Biochemist: What is the target?

Structural biologist: An mRNA interferase from an Actinomycetota bacterium, possibly just one domain. The site spans strands and loops with several basic side chains.

Biochemist: The target sequence is: MTRYGAARPARPDKVERGQIWIVDFEPVLGKEMNKERPALVLSYDILNSSGWRLATVIPFSTKRMEGNELRLEVRPPLGGLRETSFAVCDYLRTISQARLMSYLGRLPAGLISEIGERVRISLEI

The starting binder, a nanobody numbered sequentially along its chain, is: DVQLQESGGGLVQAGGSLRLSCAASGSISKFWISGWWRQAPGKEREFVARIVSNGGTDLADSVKGRFTISIDSAENTLALQMNRLKPEDTAVYYCFAQNDDKYWGQGTQVTVSS

This is the structural model for those sequences.
């Protein structure tokens, strides 16, 4: 049984690939991913530690969107998520680390790899 | 559709305490972010406190050390414990919860008299 509000993982000192954070995506334009929501840090740790304080992230949505192969289902409690969520792999965004609000947890390596594969597909690389 | 209903507001003297509660029609613990905002007459709605899905909390600087936010998933309640209240805390307090969609309660009045 997961207890909400009882305990939380300590905020890490450094941003690293595989971490999930609540990210503030605002302001946005048009159909860009908006609001505060969970997102996976996908950028490699050389970029994450570079002093430019950037990270490339993959946002999550709770909406399945049938037929969309670029959304990967992630079930709780993985990554600190409390509800079944979908990594929206074609909405990758490089952001300032200042947008990283609250640390949720770390995603297993296998799921990080599956998300990476969908990013490669979305970019034809 | 999620409905949020605040309770626990009222009139209190400065230095006193109130506990606000927010009942949700769905599971409050599944939201990415839940919290409280407030709006004083003639002012913009302002952030007070939030709790995120793993239990982490953030509070506005003006209320740190005085207010505490919590969720009890067994009781399905979001609570704001407000201690050492000041007249400047007078406002309508709104419960807020968010995943892909945003939900707001109708508000509860808190009035702090000197």
């Amino acid at each position: 049984m997961t207890r909400y509000g009882a305990a939380r993982p300590a905020r890490p000192d450094k941003v690293e690939r595989g971490q999930i954070w609540i990210v503030d995506f605002e302001p946005v334009l048009g159909k860009e991913m908006n609001k505060e929501r969970p997102a996976l840090v996908l950028s490699y740790d050389i970029l994450n530690s570079s002093g430019w304080r950037l990270a490339t992230v993959i946002p999550f949505s709770t909406k399945r969107m049938e037929g969309n192969e670029l959304r990967l289902e992630v079930r709780p409690p993985l990554g600190g998520l409390r509800e079944t969520s979908f990594a929206v792999c074609d909405y990758l965004r490089t952001i300032s680390q200042a947008r990283l609000m609250s640390y949720l947890g770390r995603l297993p390596a296998g799921l990080i790899s599956e998300i990476g594969e969908r990013v490669r597909i979305s970019l034809e690389i | 559709d999620v409905q949020l209903q605040e309770s626990g507001g009222g009139l209190v003297q400065a230095g006193g305490s109130l506990r606000l509660s927010c009942a949700a029609s769905g599971s409050i613990s599944k939201f990415w972010i839940s919290g409280w905002w407030r709006q004083a007459p003639g002012k913009e709605r302002e952030f007070v406190a939030r709790i995120v899905s793993n239990g982490g909390t953030d509070l506005a600087d003006s209320v740190k050390g005085r207010f505490t936010i919590s969720i009890d998933s067994a009781e399905n309640t979001l609570a704001l414990q407000m201690n050492r209240l000041k007249p400047e805390d007078t406002a309508v307090y709104y419960c807020f919860a968010q995943n892909d969609d945003k939900y707001w309660g109708q508000g509860t009045q808190v009035t702090v008299s000197s």

Structural biologist: Every structure and binding effect here is computed, not measured. Swaps are made in the reference, the best binder so far.

Biochemist: Take threonine in place of Ser53 in CDR2, whose backbone hydrogen-bonds to target Tyr4 and Arg82. Weaker binding or stronger?

Structural biologist: Stronger, the prediction says, so it becomes the reference. The binder shifts, and Thr53 rests against target Arg82 and Leu104, its backbone now bonding to Ser102. The added methyl may suit the leucine.

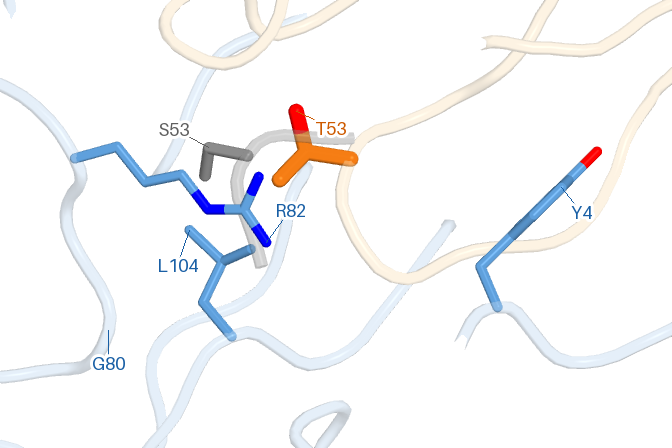
Threonine in place of Ser53 near target Tyr4, Arg82 and Leu104, with the old side chain gray, the new orange and target residues blue. Throughout, dashed lines are the polar contacts of just the one model drawn; the text follows the consensus of the predictions, so the two can differ.

Biochemist: Now tyrosine in place of both Trp32 and Asp100, methionine in place of Val52, and isoleucine in place of Thr57. Trp32 in CDR1 covers target Arg37 and Pro38, Val52 touches Ile22 and Met101, and Thr57 has no steady partner. Asp100 in CDR3 pairs with target Arg37 and hydrogen-bonds to Ser61 and Thr62. Favourable?

Structural biologist: Unfavourable, as modelled. The pose moves, and Tyr100 spreads over target Arg37, Pro38 and Phe60 without the salt bridge. That may contribute, but no swap is isolated.

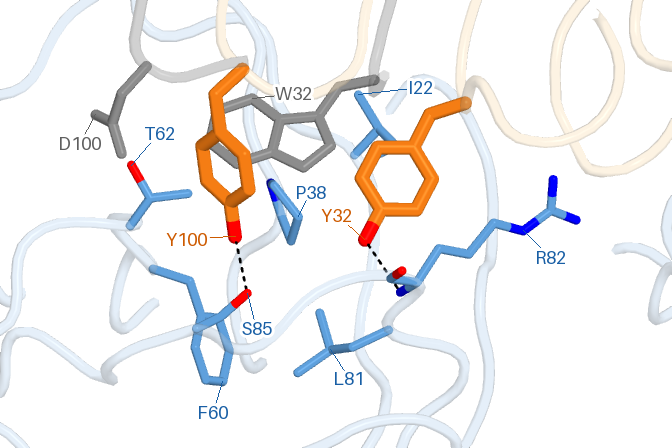
Tyrosines in place of Asp100 and Trp32, with target Pro38, Phe60 and Arg82.

Biochemist: Try glutamine in place of Ile51, which lacks steady contacts, and aspartate in place of Asn54, which hydrogen-bonds to target Arg82 and Tyr103's backbone. Better affinity?

Structural biologist: Poorer predicted affinity. Asp54 forms a salt bridge with Arg82 but loses the Tyr103 bond, perhaps because a carboxylate cannot donate hydrogen bonds. Gln51 finds no partner.

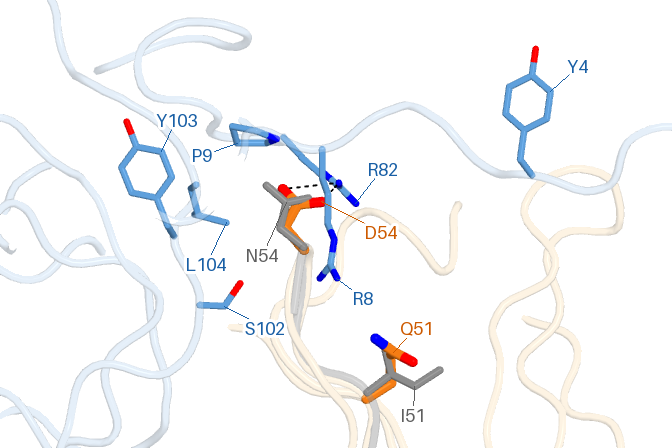
Aspartate in place of Asn54 and glutamine in place of Ile51, with target Arg82 and Tyr103.

Biochemist: Is glutamine in place of Asp100, the partner of target Arg37, harmful or helpful?

Structural biologist: Very harmful in the prediction, which yields no reliable complex. That polar network probably needs a short, charged side chain.

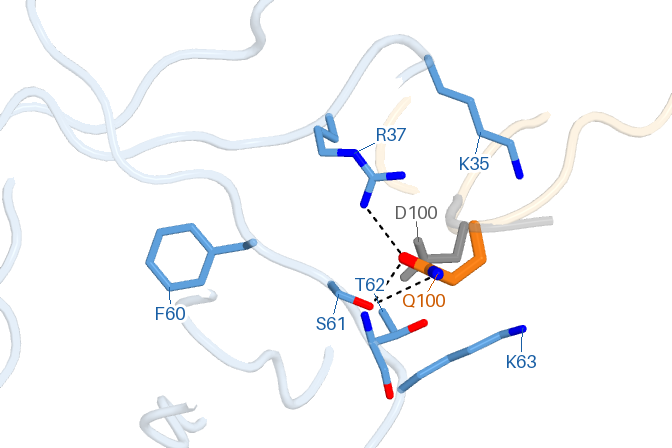
Glutamine in place of Asp100, with target Arg37, Ser61 and Thr62.

Biochemist: Gly55 in CDR2 bonds through its backbone to target Arg8. Where does asparagine in place of Gly55 stand?

Structural biologist: Behind the reference, computationally. Asn55 keeps that bond and leans on Arg8, but binder residues 32, 53 and 54 lose contacts, suggesting that a side chain disturbs the fit.

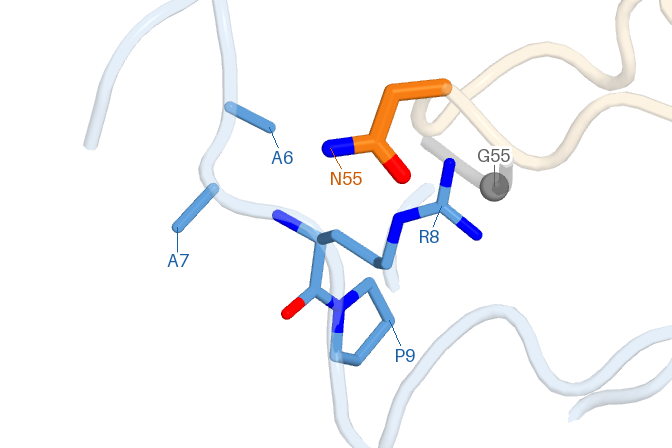
Asparagine in place of Gly55 near target Arg8, with the old binder overlaid on the new pose.

Biochemist: And glutamine in place of Gly55, beside the same arginine: weaker or stronger?

Structural biologist: Much weaker, most likely, with no dependable pose. Both results suggest little room here, or a backbone shape that needs glycine.

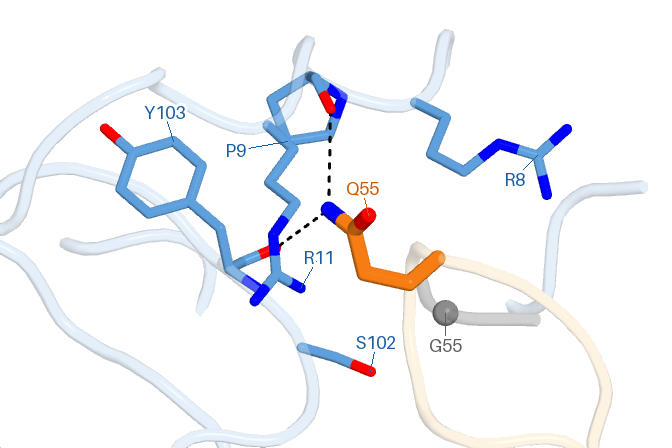
Glutamine in place of Gly55, with target Arg8, Pro9 and Arg11.

Biochemist: Consider glycine in place of Ser29, valine in place of Ile33, and tyrosine in place of both Gln98 and Asn99. Ser29's backbone bonds to target Arg82, Ile33 and Gln98 meet Glu36, and Asn99 grazes Thr62 and Glu83. Favourable?

Structural biologist: Strongly unfavourable, by prediction. No convincing complex emerges, so the cause stays unclear.

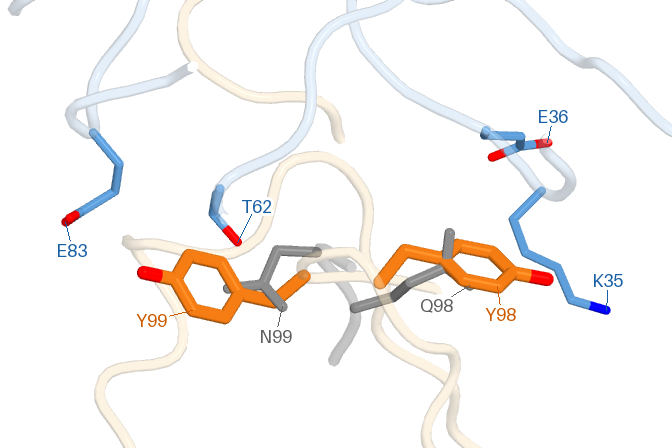
Tyrosines in place of Gln98 and Asn99, with target Lys35, Glu36 and Glu83.

Biochemist: Does aspartate in place of that loosely engaged Asn99 give better affinity?

Structural biologist: Yes, better predicted affinity, and it carries forward. Asp99 settles against target Thr62 and Glu83. With like charges so close, the contacts do not really explain the gain.

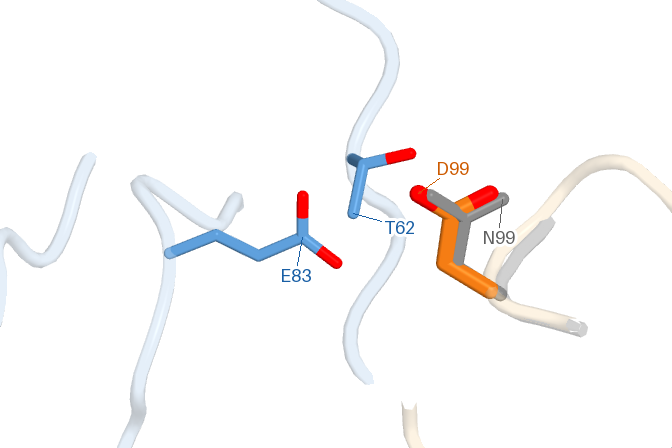
Aspartate in place of Asn99, with target Thr62 and Glu83.

Biochemist: What about tryptophan in place of Asn54 and tyrosine in place of Asp100, which hydrogen-bond to target Tyr103 and Ser61 respectively? Harmful or helpful?

Structural biologist: Very harmful, the modelling says, leaving no trustworthy pose. Both swaps trade compact polar groups for bulky rings, and either could be responsible.

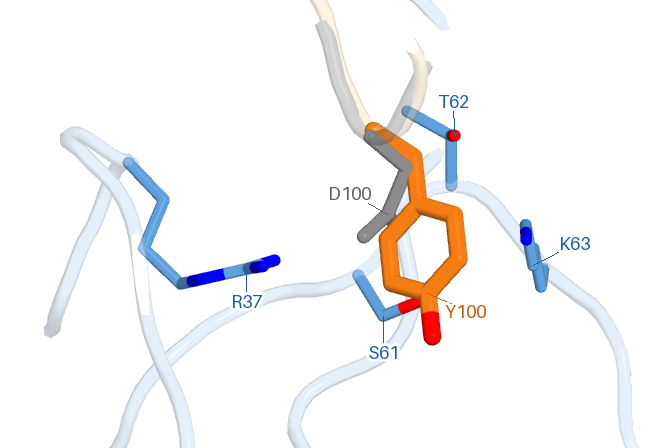
Tyrosine in place of Asp100, overlaid on the earlier pose, with target Arg37 and Ser61.

Biochemist: In CDR3, Gln98 hydrogen-bonds to target Glu36, and Lys102 lies against target Lys35. Where do histidine in place of Gln98 and glutamate in place of Lys102 stand?

Structural biologist: Predicted ahead, making this the reference. His98 still bonds to Glu36, and Glu102 forms a salt bridge with Lys35. Turning repulsion into attraction plausibly helps, though the swaps are not separated.

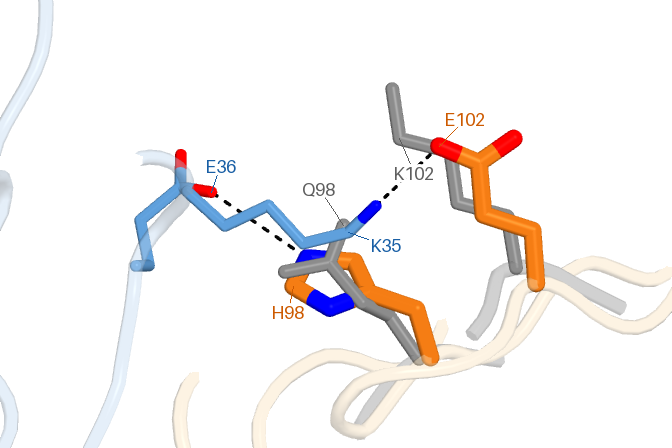
Histidine in place of Gln98 and glutamate in place of Lys102, with target Lys35 and Glu36.

Biochemist: Take arginine in place of Ser29, leucine in place of Ile33, lysine in place of Arg50, and methionine in place of Asn54. Ser29 and Asn54 bond to target Arg82, Ile33 touches Glu36, and Arg50 pairs with it. Weaker or stronger?

Structural biologist: Far weaker, as computed. The Glu36 contacts survive, but Arg29 brings positive charge near Arg82, and Met54 loses asparagine's side-chain hydrogen bonds. Both may hurt.

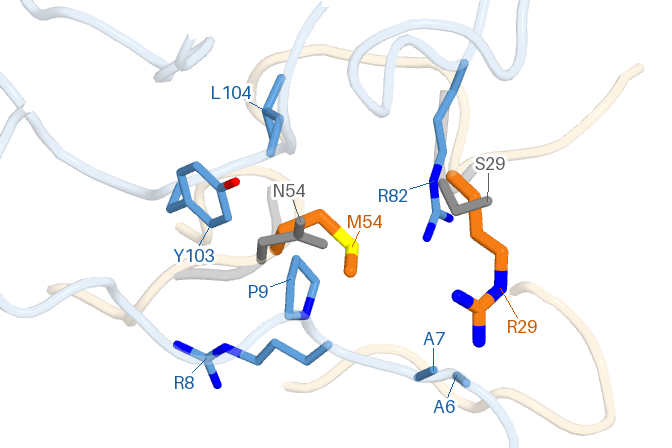
Methionine in place of Asn54 and arginine in place of Ser29, with target Arg8 and Arg82.

Biochemist: Is leucine in place of Asn54, which bonds to target Arg8, Arg82 and Tyr103, favourable alone?

Structural biologist: No, it is predicted unfavourable. Leu54 touches target Tyr4, Arg8, Arg82 and Leu104 but makes no hydrogen bonds. Packing apparently cannot replace them.

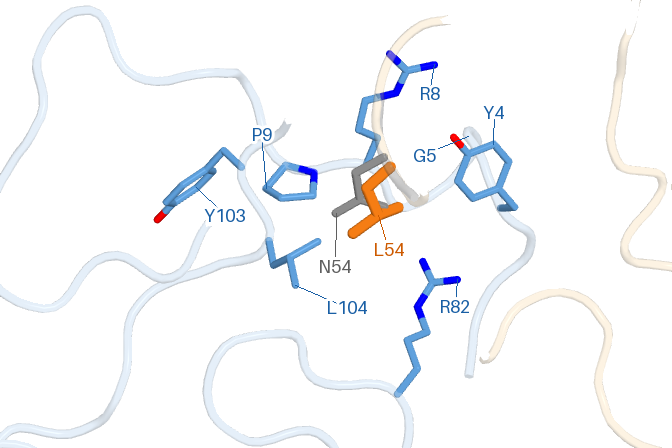
Leucine in place of Asn54, with target Tyr4, Arg8, Arg82 and Leu104.

Biochemist: Asp100 and Glu102 pair with target Arg37 and Lys35. Do tryptophan in place of Asp100 and aspartate in place of Glu102 improve affinity?

Structural biologist: No, predicted affinity is far poorer, without a credible pose. Losing Asp100 is the likelier cause, given the glutamine result, though the shorter Asp102 may contribute.

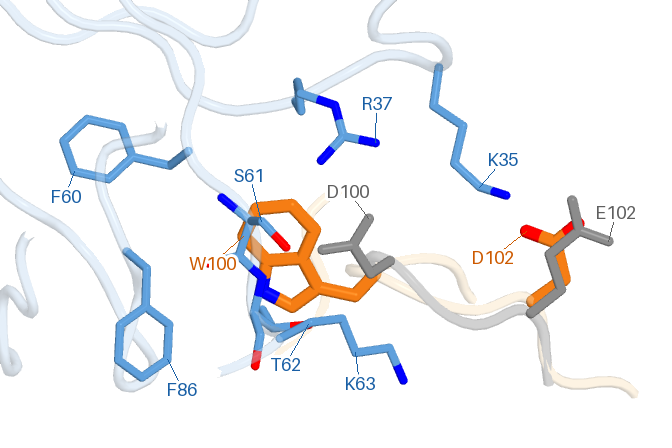
Tryptophan in place of Asp100 and aspartate in place of Glu102, overlaid on the earlier pose, with target Lys35 and Arg37.

Biochemist: Try leucine in place of Phe31, tryptophan in place of Ile51, methionine in place of Val52, and aspartate in place of Gly56. Only Val52 has steady partners, target Ile22 and Met101. Harmful or helpful?

Structural biologist: Helpful in the prediction, and all carry forward. Trp51 packs and hydrogen-bonds with target Tyr4, Met52 lies against Met101 and Ser102, and Asp56 pairs with Arg8 and bonds to Ser102. Leu31 only brushes Glu83. Engaging idle CDR2 positions probably helps, but no swap earns individual credit.

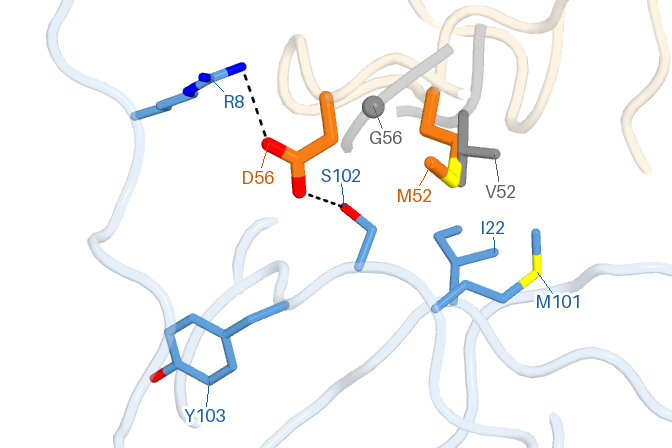
Methionine in place of Val52 and aspartate in place of Gly56, with target Arg8, Met101 and Ser102.

Biochemist: Ile33 and His98 both touch target Glu36. Where do valine in place of Ile33 and serine in place of His98 stand?

Structural biologist: Behind, in the model. Val33 scarcely reaches the target, Ser98 loses steady contact, and Glu102's bridge to target Lys35 disappears. The smaller side chains seem too short.

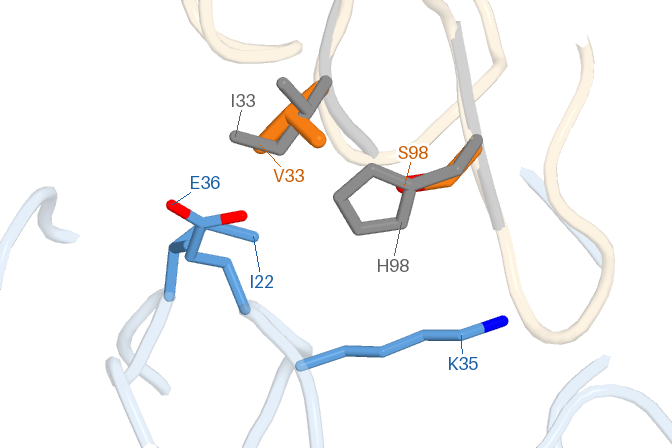
Valine in place of Ile33 and serine in place of His98, with target Lys35 and Glu36.

Biochemist: Consider tyrosine in place of both Trp51 and Asp56, glutamate in place of Asn54, and threonine in place of His98. Those positions meet target Tyr4, Arg8, Tyr103 and Glu36 respectively. Weaker or stronger?

Structural biologist: Much weaker, most likely, with no reliable complex. Several hydrogen-bonding partners change together, so blame cannot be assigned.

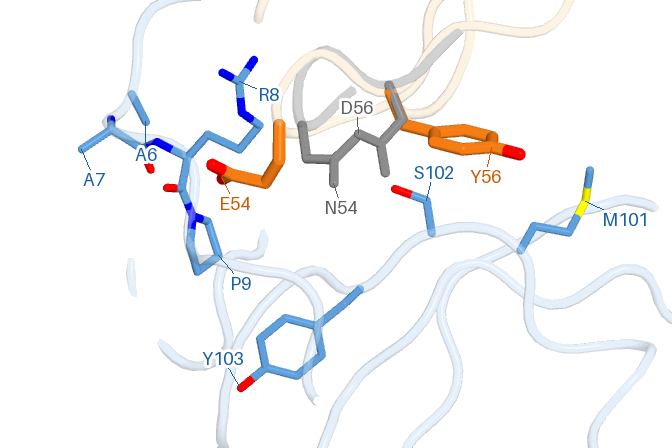
Glutamate in place of Asn54 and tyrosine in place of Asp56, with target Arg8, Ser102 and Tyr103.

Biochemist: Which design is best overall?

Structural biologist: The variant that introduces Leu31, Trp51, Met52 and Asp56 while keeping Thr53, His98, Asp99 and Glu102. It is predicted to bind far better than the start, with a confidently modelled interface.

Its sequence is: DVQLQESGGGLVQAGGSLRLSCAASGSISKLWISGWWRQAPGKEREFVARWMTNGDTDLADSVKGRFTISIDSAENTLALQMNRLKPEDTAVYYCFAHDDDEYWGQGTQVTVSS

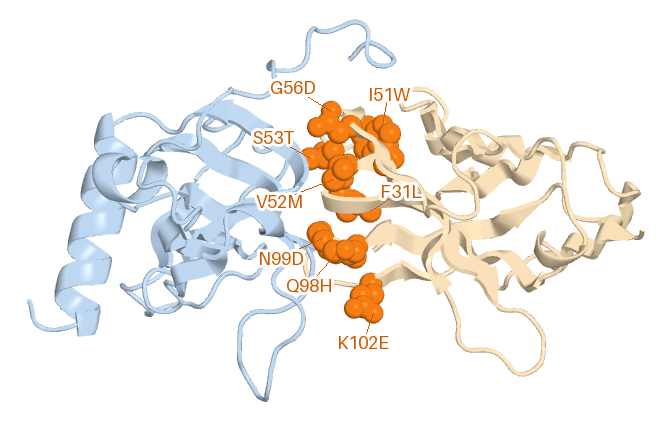
The final complex, with the target pale blue, the binder pale orange and side chains differing from the start as orange spheres.

Biochemist: So what does this target want?

Structural biologist: The predictions favor acidic binder residues facing its positive charges: above all Asp100 at target Arg37, alongside Asp101 at Lys63, Glu102 at Lys35 and Asp56 at Arg8. Target Glu36 is met by binder Arg50, Ile33 and His98. Binder Trp32, Trp51, Met52 and Thr53 supply packing, while Asn54 supplies neutral hydrogen bonding.

They argue against replacing binder Asp100, adding a side chain at 55 or making 54 hydrophobic. More tentatively, avoid shrinking 33 and 98 together or placing positive charge beside target Arg82.